Substitutions in a minibinder against a tail assembly chaperone

The target is the tail assembly chaperone from unclassified Zierdtviridae.

Target sequence: MSAEVDEALRNALNVEVKQRYGEEVFVKNTLVLVLVERPREDGDKPDAPRFQMMLKTLQPIQPGTAARMLSEAAVQFQRQKIEIESQENQ

Starting binder sequence: SNEYIVEVRRTGDGRVEIYISVSNTDNEDDLEVILRVVEDLLEETTDPDIREILEGIIELLEVM

All structures here are predicted, and every change in binding is computed from them rather than measured.

Problem: The starting binder is the first baseline. How does S23A/E28D/V33K compare with it?

Solution: It ranks worse. In the binder's first helix, Val33 rests against target Phe51, a contact Lys33 does not keep. Ala23 still meets target Asp47, and Asp28 gains salt bridges to target Arg40 and Arg50. The lost hydrophobic contact may outweigh those charge pairs.

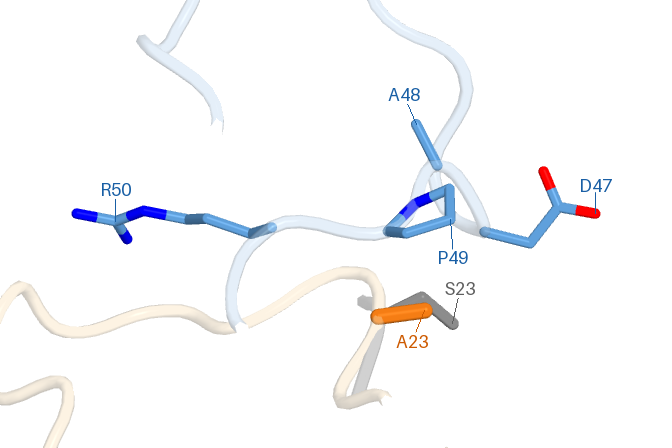
S23A beside target Asp47 to Arg50, with the old side chain gray, the new one orange and target residues blue. Dashes in these pictures mark polar contacts in a single prediction; only those that persist from model to model count as bonds in the text.

Problem: What does Y19L/I53L/V63A do to the starting binder?

Solution: Predicted binding is greatly reduced, and the binder cannot be placed reliably. In the baseline, Tyr19 in the second strand lies against target Met54, while in the second helix Ile53 meets target Pro63, Ala66 and Ala67, and Val63 meets target Ala74 and Gln78. Disturbing any of these could be responsible.

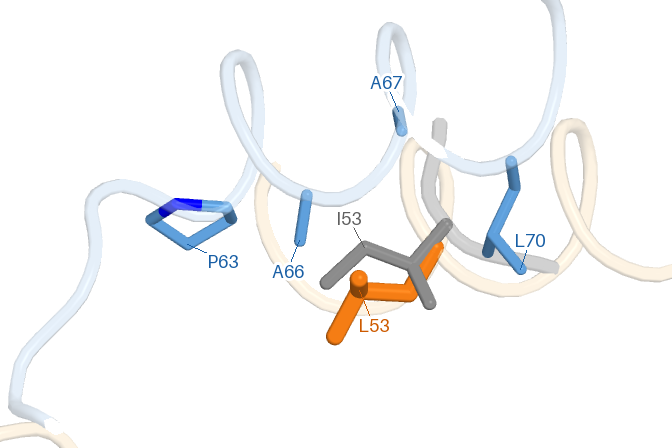
I53L with target Pro63, Ala66, Ala67 and Leu70.

Problem: How does Y19T fare alone?

Solution: It comes out far behind in the prediction. Thr19 only grazes target Met53 and Met54, probably because it is too short to cover the Met54 side chain as an aromatic ring can. Binder Arg15 also ends up near the like charge of target Arg10.

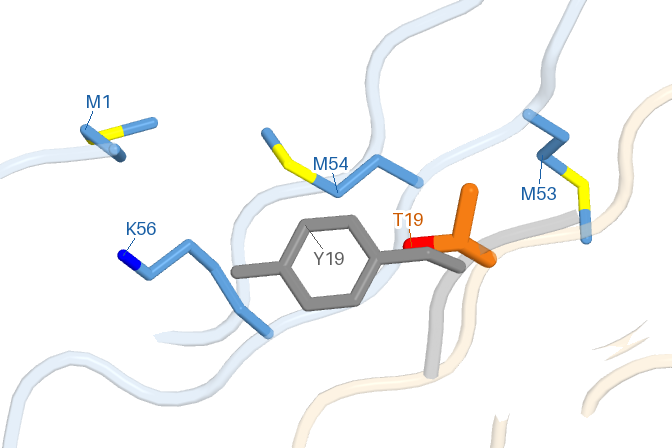
Y19T with target Met53, Met54 and Lys56.

Problem: What follows from I57L, in the second helix?

Solution: Predicted binding is improved, and I57L joins the baseline. Both isomers contact target Met53 and Leu55, so the contacts alone do not explain the gain. Leucine branches farther from the backbone and favors helices, which may give a better fit.

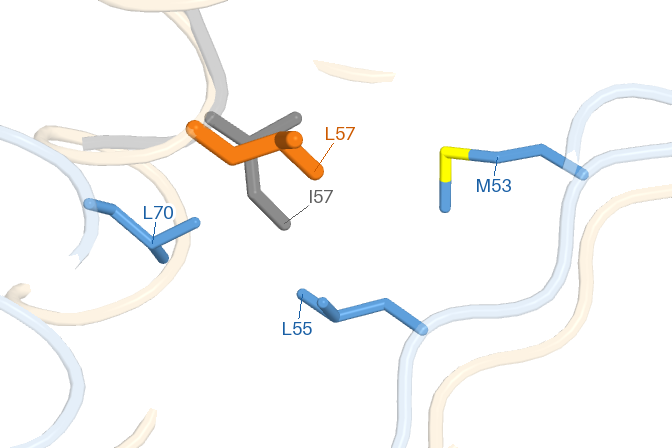
I57L with target Met53, Leu55 and Leu70.

Problem: With Leu57 in place, how does Y19T/S23Q/E59A rank?

Solution: It ranks far worse. Thr19 again makes little contact with target Met54, Gln23 only brushes the target loop around Asp47, and Ala59 cannot form the hydrogen bond from Glu59 to target Ser71. Since Y19T was costly alone, it probably explains much of the loss.

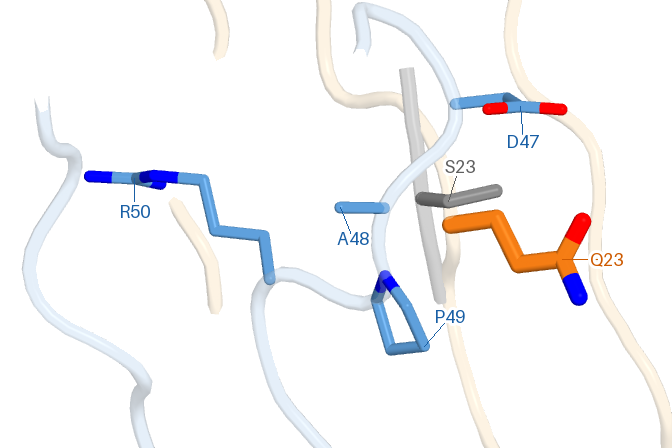
S23Q beside target Asp47, Ala48, Pro49 and Arg50.

Problem: Y19F/S21D/D30I alters the second strand and first helix. What is the result?

Solution: The modelled interface improves, and all three substitutions enter the baseline. Phe19 keeps a ring on target Met54, and Asp21 retains the hydrogen bond to target Gln52 while adding packing. Ile30 removes a negative charge near target Glu37 and reaches target Leu35 as well as Phe51. Elsewhere, binder Ile18 gains contact with target Met53, and binder Asn24 a backbone hydrogen bond to target Pro46. Trading repulsion for hydrophobic contact plausibly helps, though no substitution is tested alone.

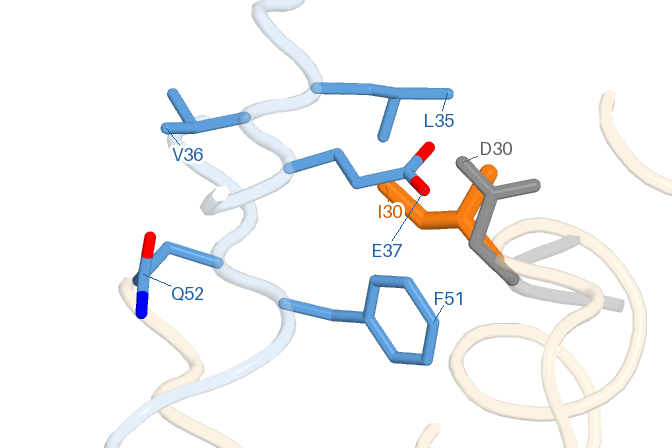
D30I with target Leu35, Glu37 and Phe51.

Problem: What is the effect of R10K, in the binder's first strand?

Solution: Predicted binding is reduced. Binder Arg10 just reaches target Pro63, whereas Lys10 keeps the charge but has no lasting target contact. So faint a contact does not readily explain the result.

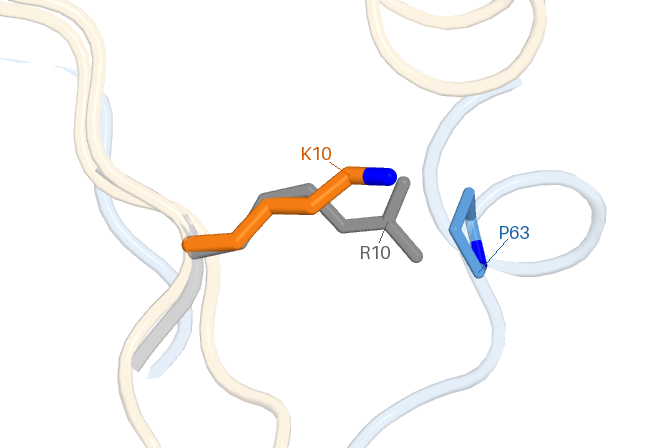
R10K with target Pro63.

Problem: How does S23Q/D26S/N27G, in the second strand and following loop, compare with the baseline?

Solution: It comes out behind in the prediction. Gln23 forms a backbone hydrogen bond with target Ala48, but binder Asn24 loses its bond to target Pro46, and binder Glu28 loses the salt bridges it now makes to target Arg40 and Arg50. Positions 26 and 27 have little or no target contact, so any effect from them may come through loop shape.

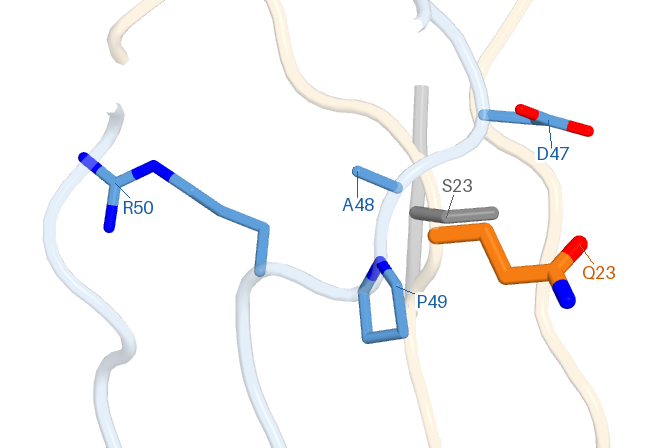
S23Q with target residues Asp47 to Arg50.

Problem: What happens with F19V/I30M/L57H?

Solution: The modelled interface deteriorates sharply, and the binder shifts on the target. Position 19 moves from target Met54 to Gln52, and position 30 from target Leu35 and Phe51 to Met53. Leu57 sits against target Leu33 and Met53 in this baseline, whereas His57 hydrogen bonds to target Ser71 and Glu72. These polar contacts seem a poor exchange for the original hydrophobic ones.

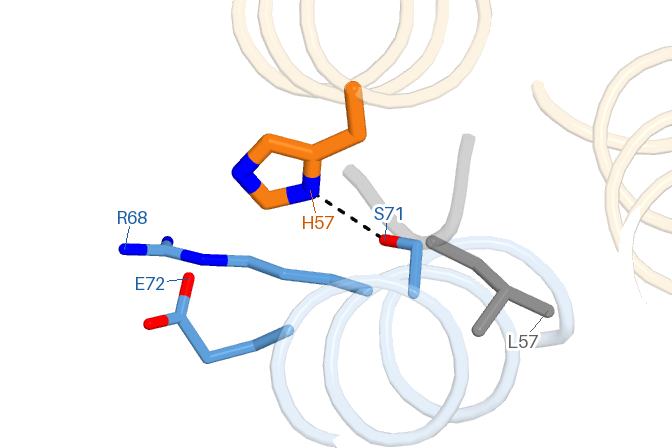
L57H with target Arg68, Ser71 and Glu72, the earlier binder overlaid on the variant's pose.

Problem: How does G14I, at the start of the second strand, rank?

Solution: It ranks far worse. Ile14 keeps the backbone hydrogen bond to target Ile61 and adds contact with target Pro60, but neighboring binder Arg15 loses its packing along target Leu58, Gln59 and Pro60. Glycine may permit a backbone shape that a branched residue resists.

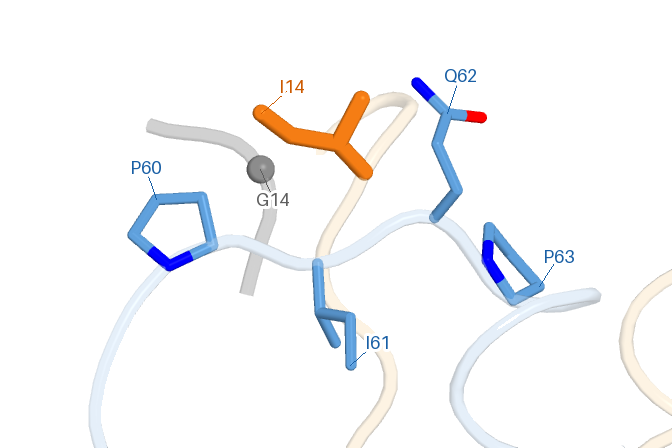
G14I beside target Pro60, Ile61, Gln62 and Pro63.

Problem: What does E43A, in the first helix, do?

Solution: Predicted binding is essentially unchanged, and the baseline keeps Glu43. Neither side chain has a persistent target contact, which probably explains the indifference.

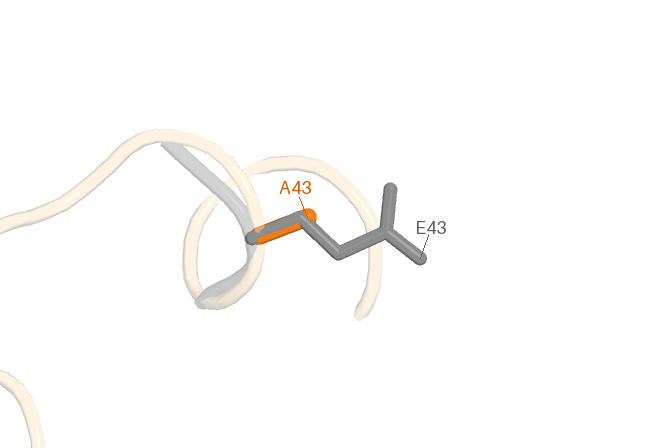
E43A, with no target residue near enough to draw.

Problem: How does R15F/V16F/I53V fare?

Solution: It is predicted to destabilize the complex greatly. Phe15 gives up the salt bridge from Arg15 to target Asp6, and the shorter Val53 keeps target Pro63 but loses Ala66. Phe16 adds packing with target Leu55, Thr57 and Ala66, yet binder Ile18, Val22 and Asn24 all lose contacts. Bulk at one end of the strand may unsettle the rest.

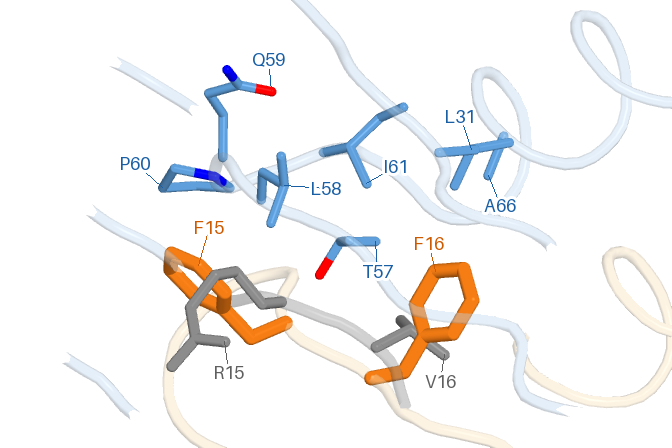
R15F/V16F with target Leu31, Thr57 to Ile61, and Ala66.

Problem: L57I restores the starting residue in the present baseline. What is the outcome?

Solution: Predicted binding is greatly reduced. Ile57 touches target Leu55 in place of Leu33 and Met53, and binder Glu28 loses its salt bridge to target Arg40. Together with I57L, this suggests that shape matters here even between similarly hydrophobic residues.

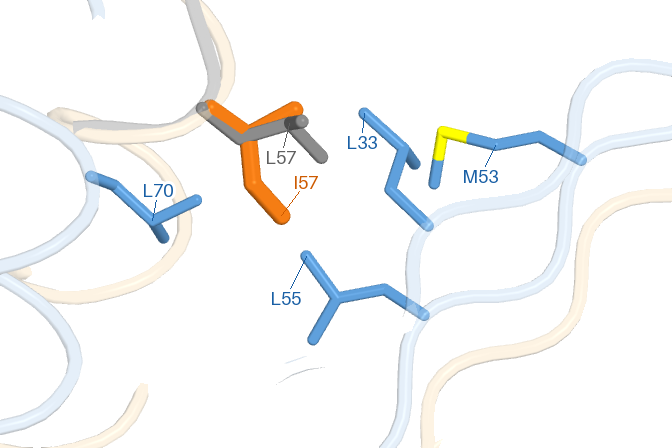
L57I with target Leu33, Met53, Leu55 and Leu70.

Problem: Where does R15H/E59S/L60P stand against the baseline?

Solution: It falls far behind in the prediction, with no dependable binding arrangement. The replaced residues supply a salt bridge to target Asp6 (Arg15), a hydrogen bond to target Ser71 (Glu59) and packing against target Ala73, Ala74 and Phe77 (Leu60). Proline lacks a backbone amide hydrogen and may also break the second helix.

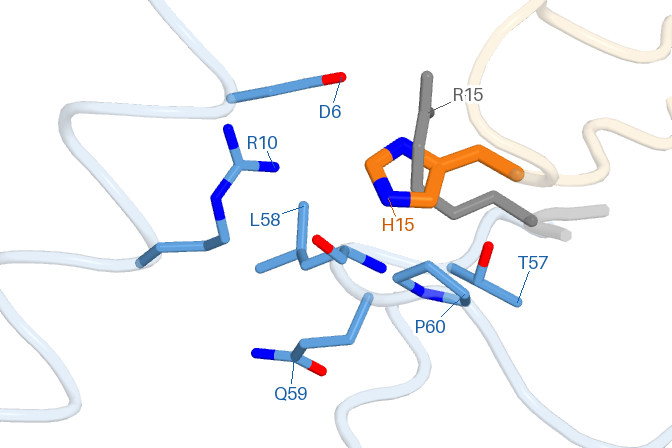
R15H with target Asp6, Arg10 and Thr57 to Pro60.

Problem: What comes of I18T, midway along the second strand?

Solution: It ranks far worse, and the binder's placement becomes uncertain. Ile18 lies against target Met53 and Leu55 and shares a backbone hydrogen bond with the latter. Threonine also suits strands, but is smaller and polar, so the loss probably reflects a need for nonpolar bulk.

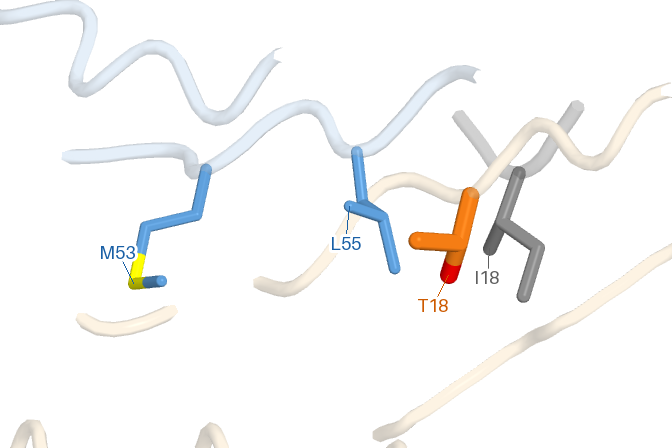
I18T with target Met53 and Leu55.

Problem: How does G14F/I18W/E28M compare?

Solution: Predicted binding is greatly reduced, and no reliable complex emerges. Phe14 removes the flexible glycine, Trp18 may be too large for the space by target Met53 and Leu55, and uncharged Met28 cannot form salt bridges with target Arg40 and Arg50. Their separate effects are unknown.

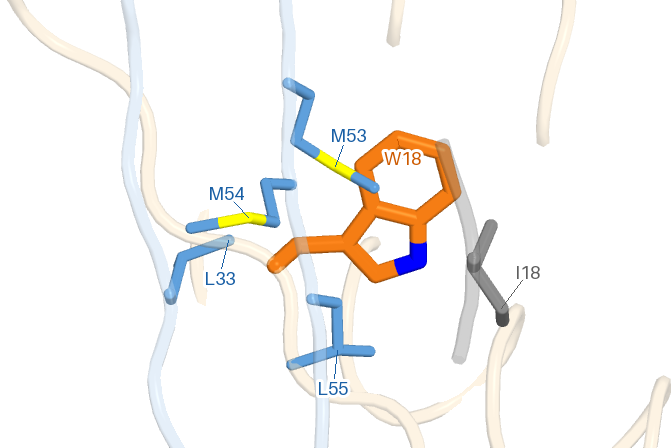
I18W with target Leu33 and Met53 to Leu55, the variant overlaid on the earlier design's pose.

Problem: What is the effect of N24Y/E52Q/I53W?

Solution: It is predicted to destabilize the complex strongly, leaving the binder's position unresolved. In the baseline, Asn24 fits against target Pro46 and Asp47, Ile53 fits against target Pro63 and Ala66, and Glu52 hardly reaches the target. Large rings at 24 or 53 may crowd those sites.

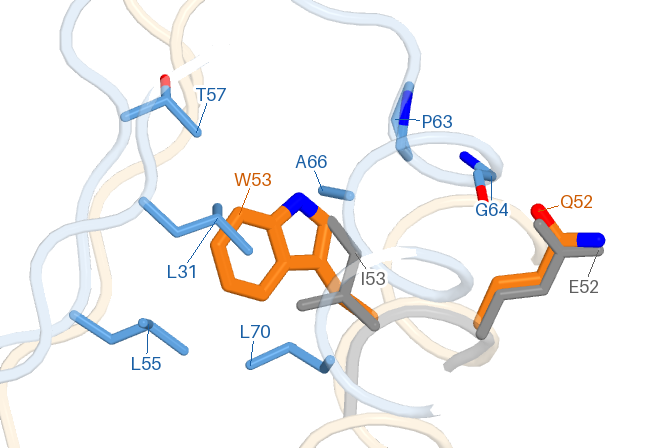
E52Q/I53W with target residues including Pro63, Gly64, Ala66 and Leu70.

Problem: How does G14D/F19P/I34L rank?

Solution: It ranks far worse, with no trustworthy placement. Pro19 removes the ring on target Met54 and probably distorts the strand. Losing Gly14, or reshaping the contact between binder Ile34 and target Met53, may also contribute.

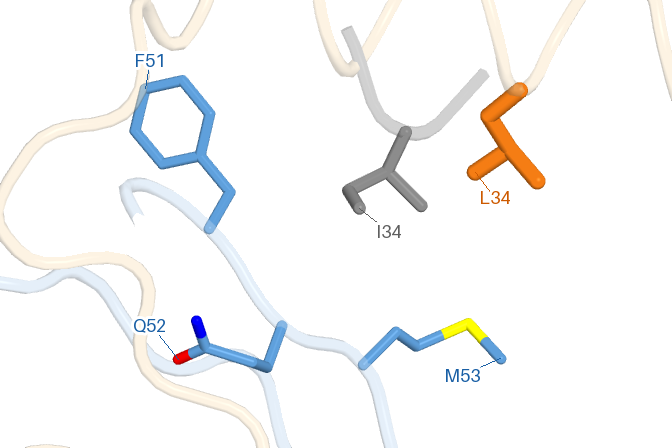
I34L with target Phe51, Gln52 and Met53, the variant overlaid on the earlier design's pose.

The best design overall carries Y19F/S21D/D30I/I57L. It ranks far better than the start, and its interface is predicted with confidence.

Final binder sequence: SNEYIVEVRRTGDGRVEIFIDVSNTDNEDILEVILRVVEDLLEETTDPDIREILEGLIELLEVM

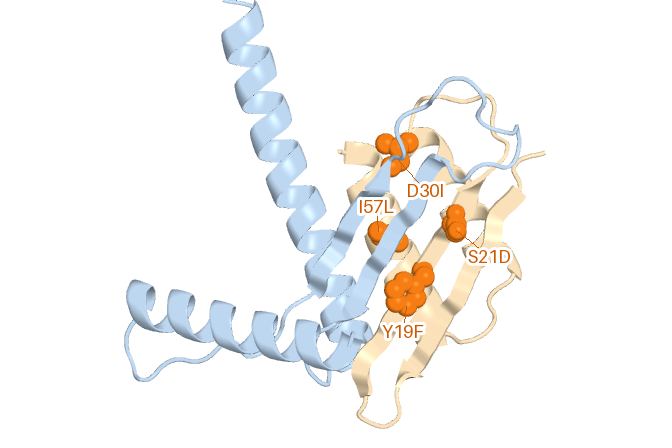
The whole final complex, with the target pale blue, the binder pale orange and side chains that differ from the start as orange spheres.

The predictions favor a binder whose second strand, residues 14 to 22, pairs through backbone hydrogen bonds with the target between Arg50 and Ile61. Along it they favor glycine at 14, a medium-sized hydrophobic residue such as isoleucine at 18, and an aromatic ring at 19 over target Met54. In the helices, leucine is preferred to isoleucine at 57, against target Leu33 and Met53.

Support for other binder positions comes only from combined substitutions. It points to nonpolar residues at 30 and 33 around target Phe51, isoleucine at 53 by target Pro63, and leucine at 60 by target Phe77. The favored polar pairs join binder Arg15 to target Asp6, binder Asp21 to target Gln52, binder Glu28 to target Arg40 and Arg50, and binder Glu59 to target Ser71.

The predictions argue against threonine at 18 or 19 and a bulky residue at 14. Less certainly, they disfavor proline within the contacting strand or helix, tryptophan at 18 or 53, and a negative charge at 30 beside target Glu37.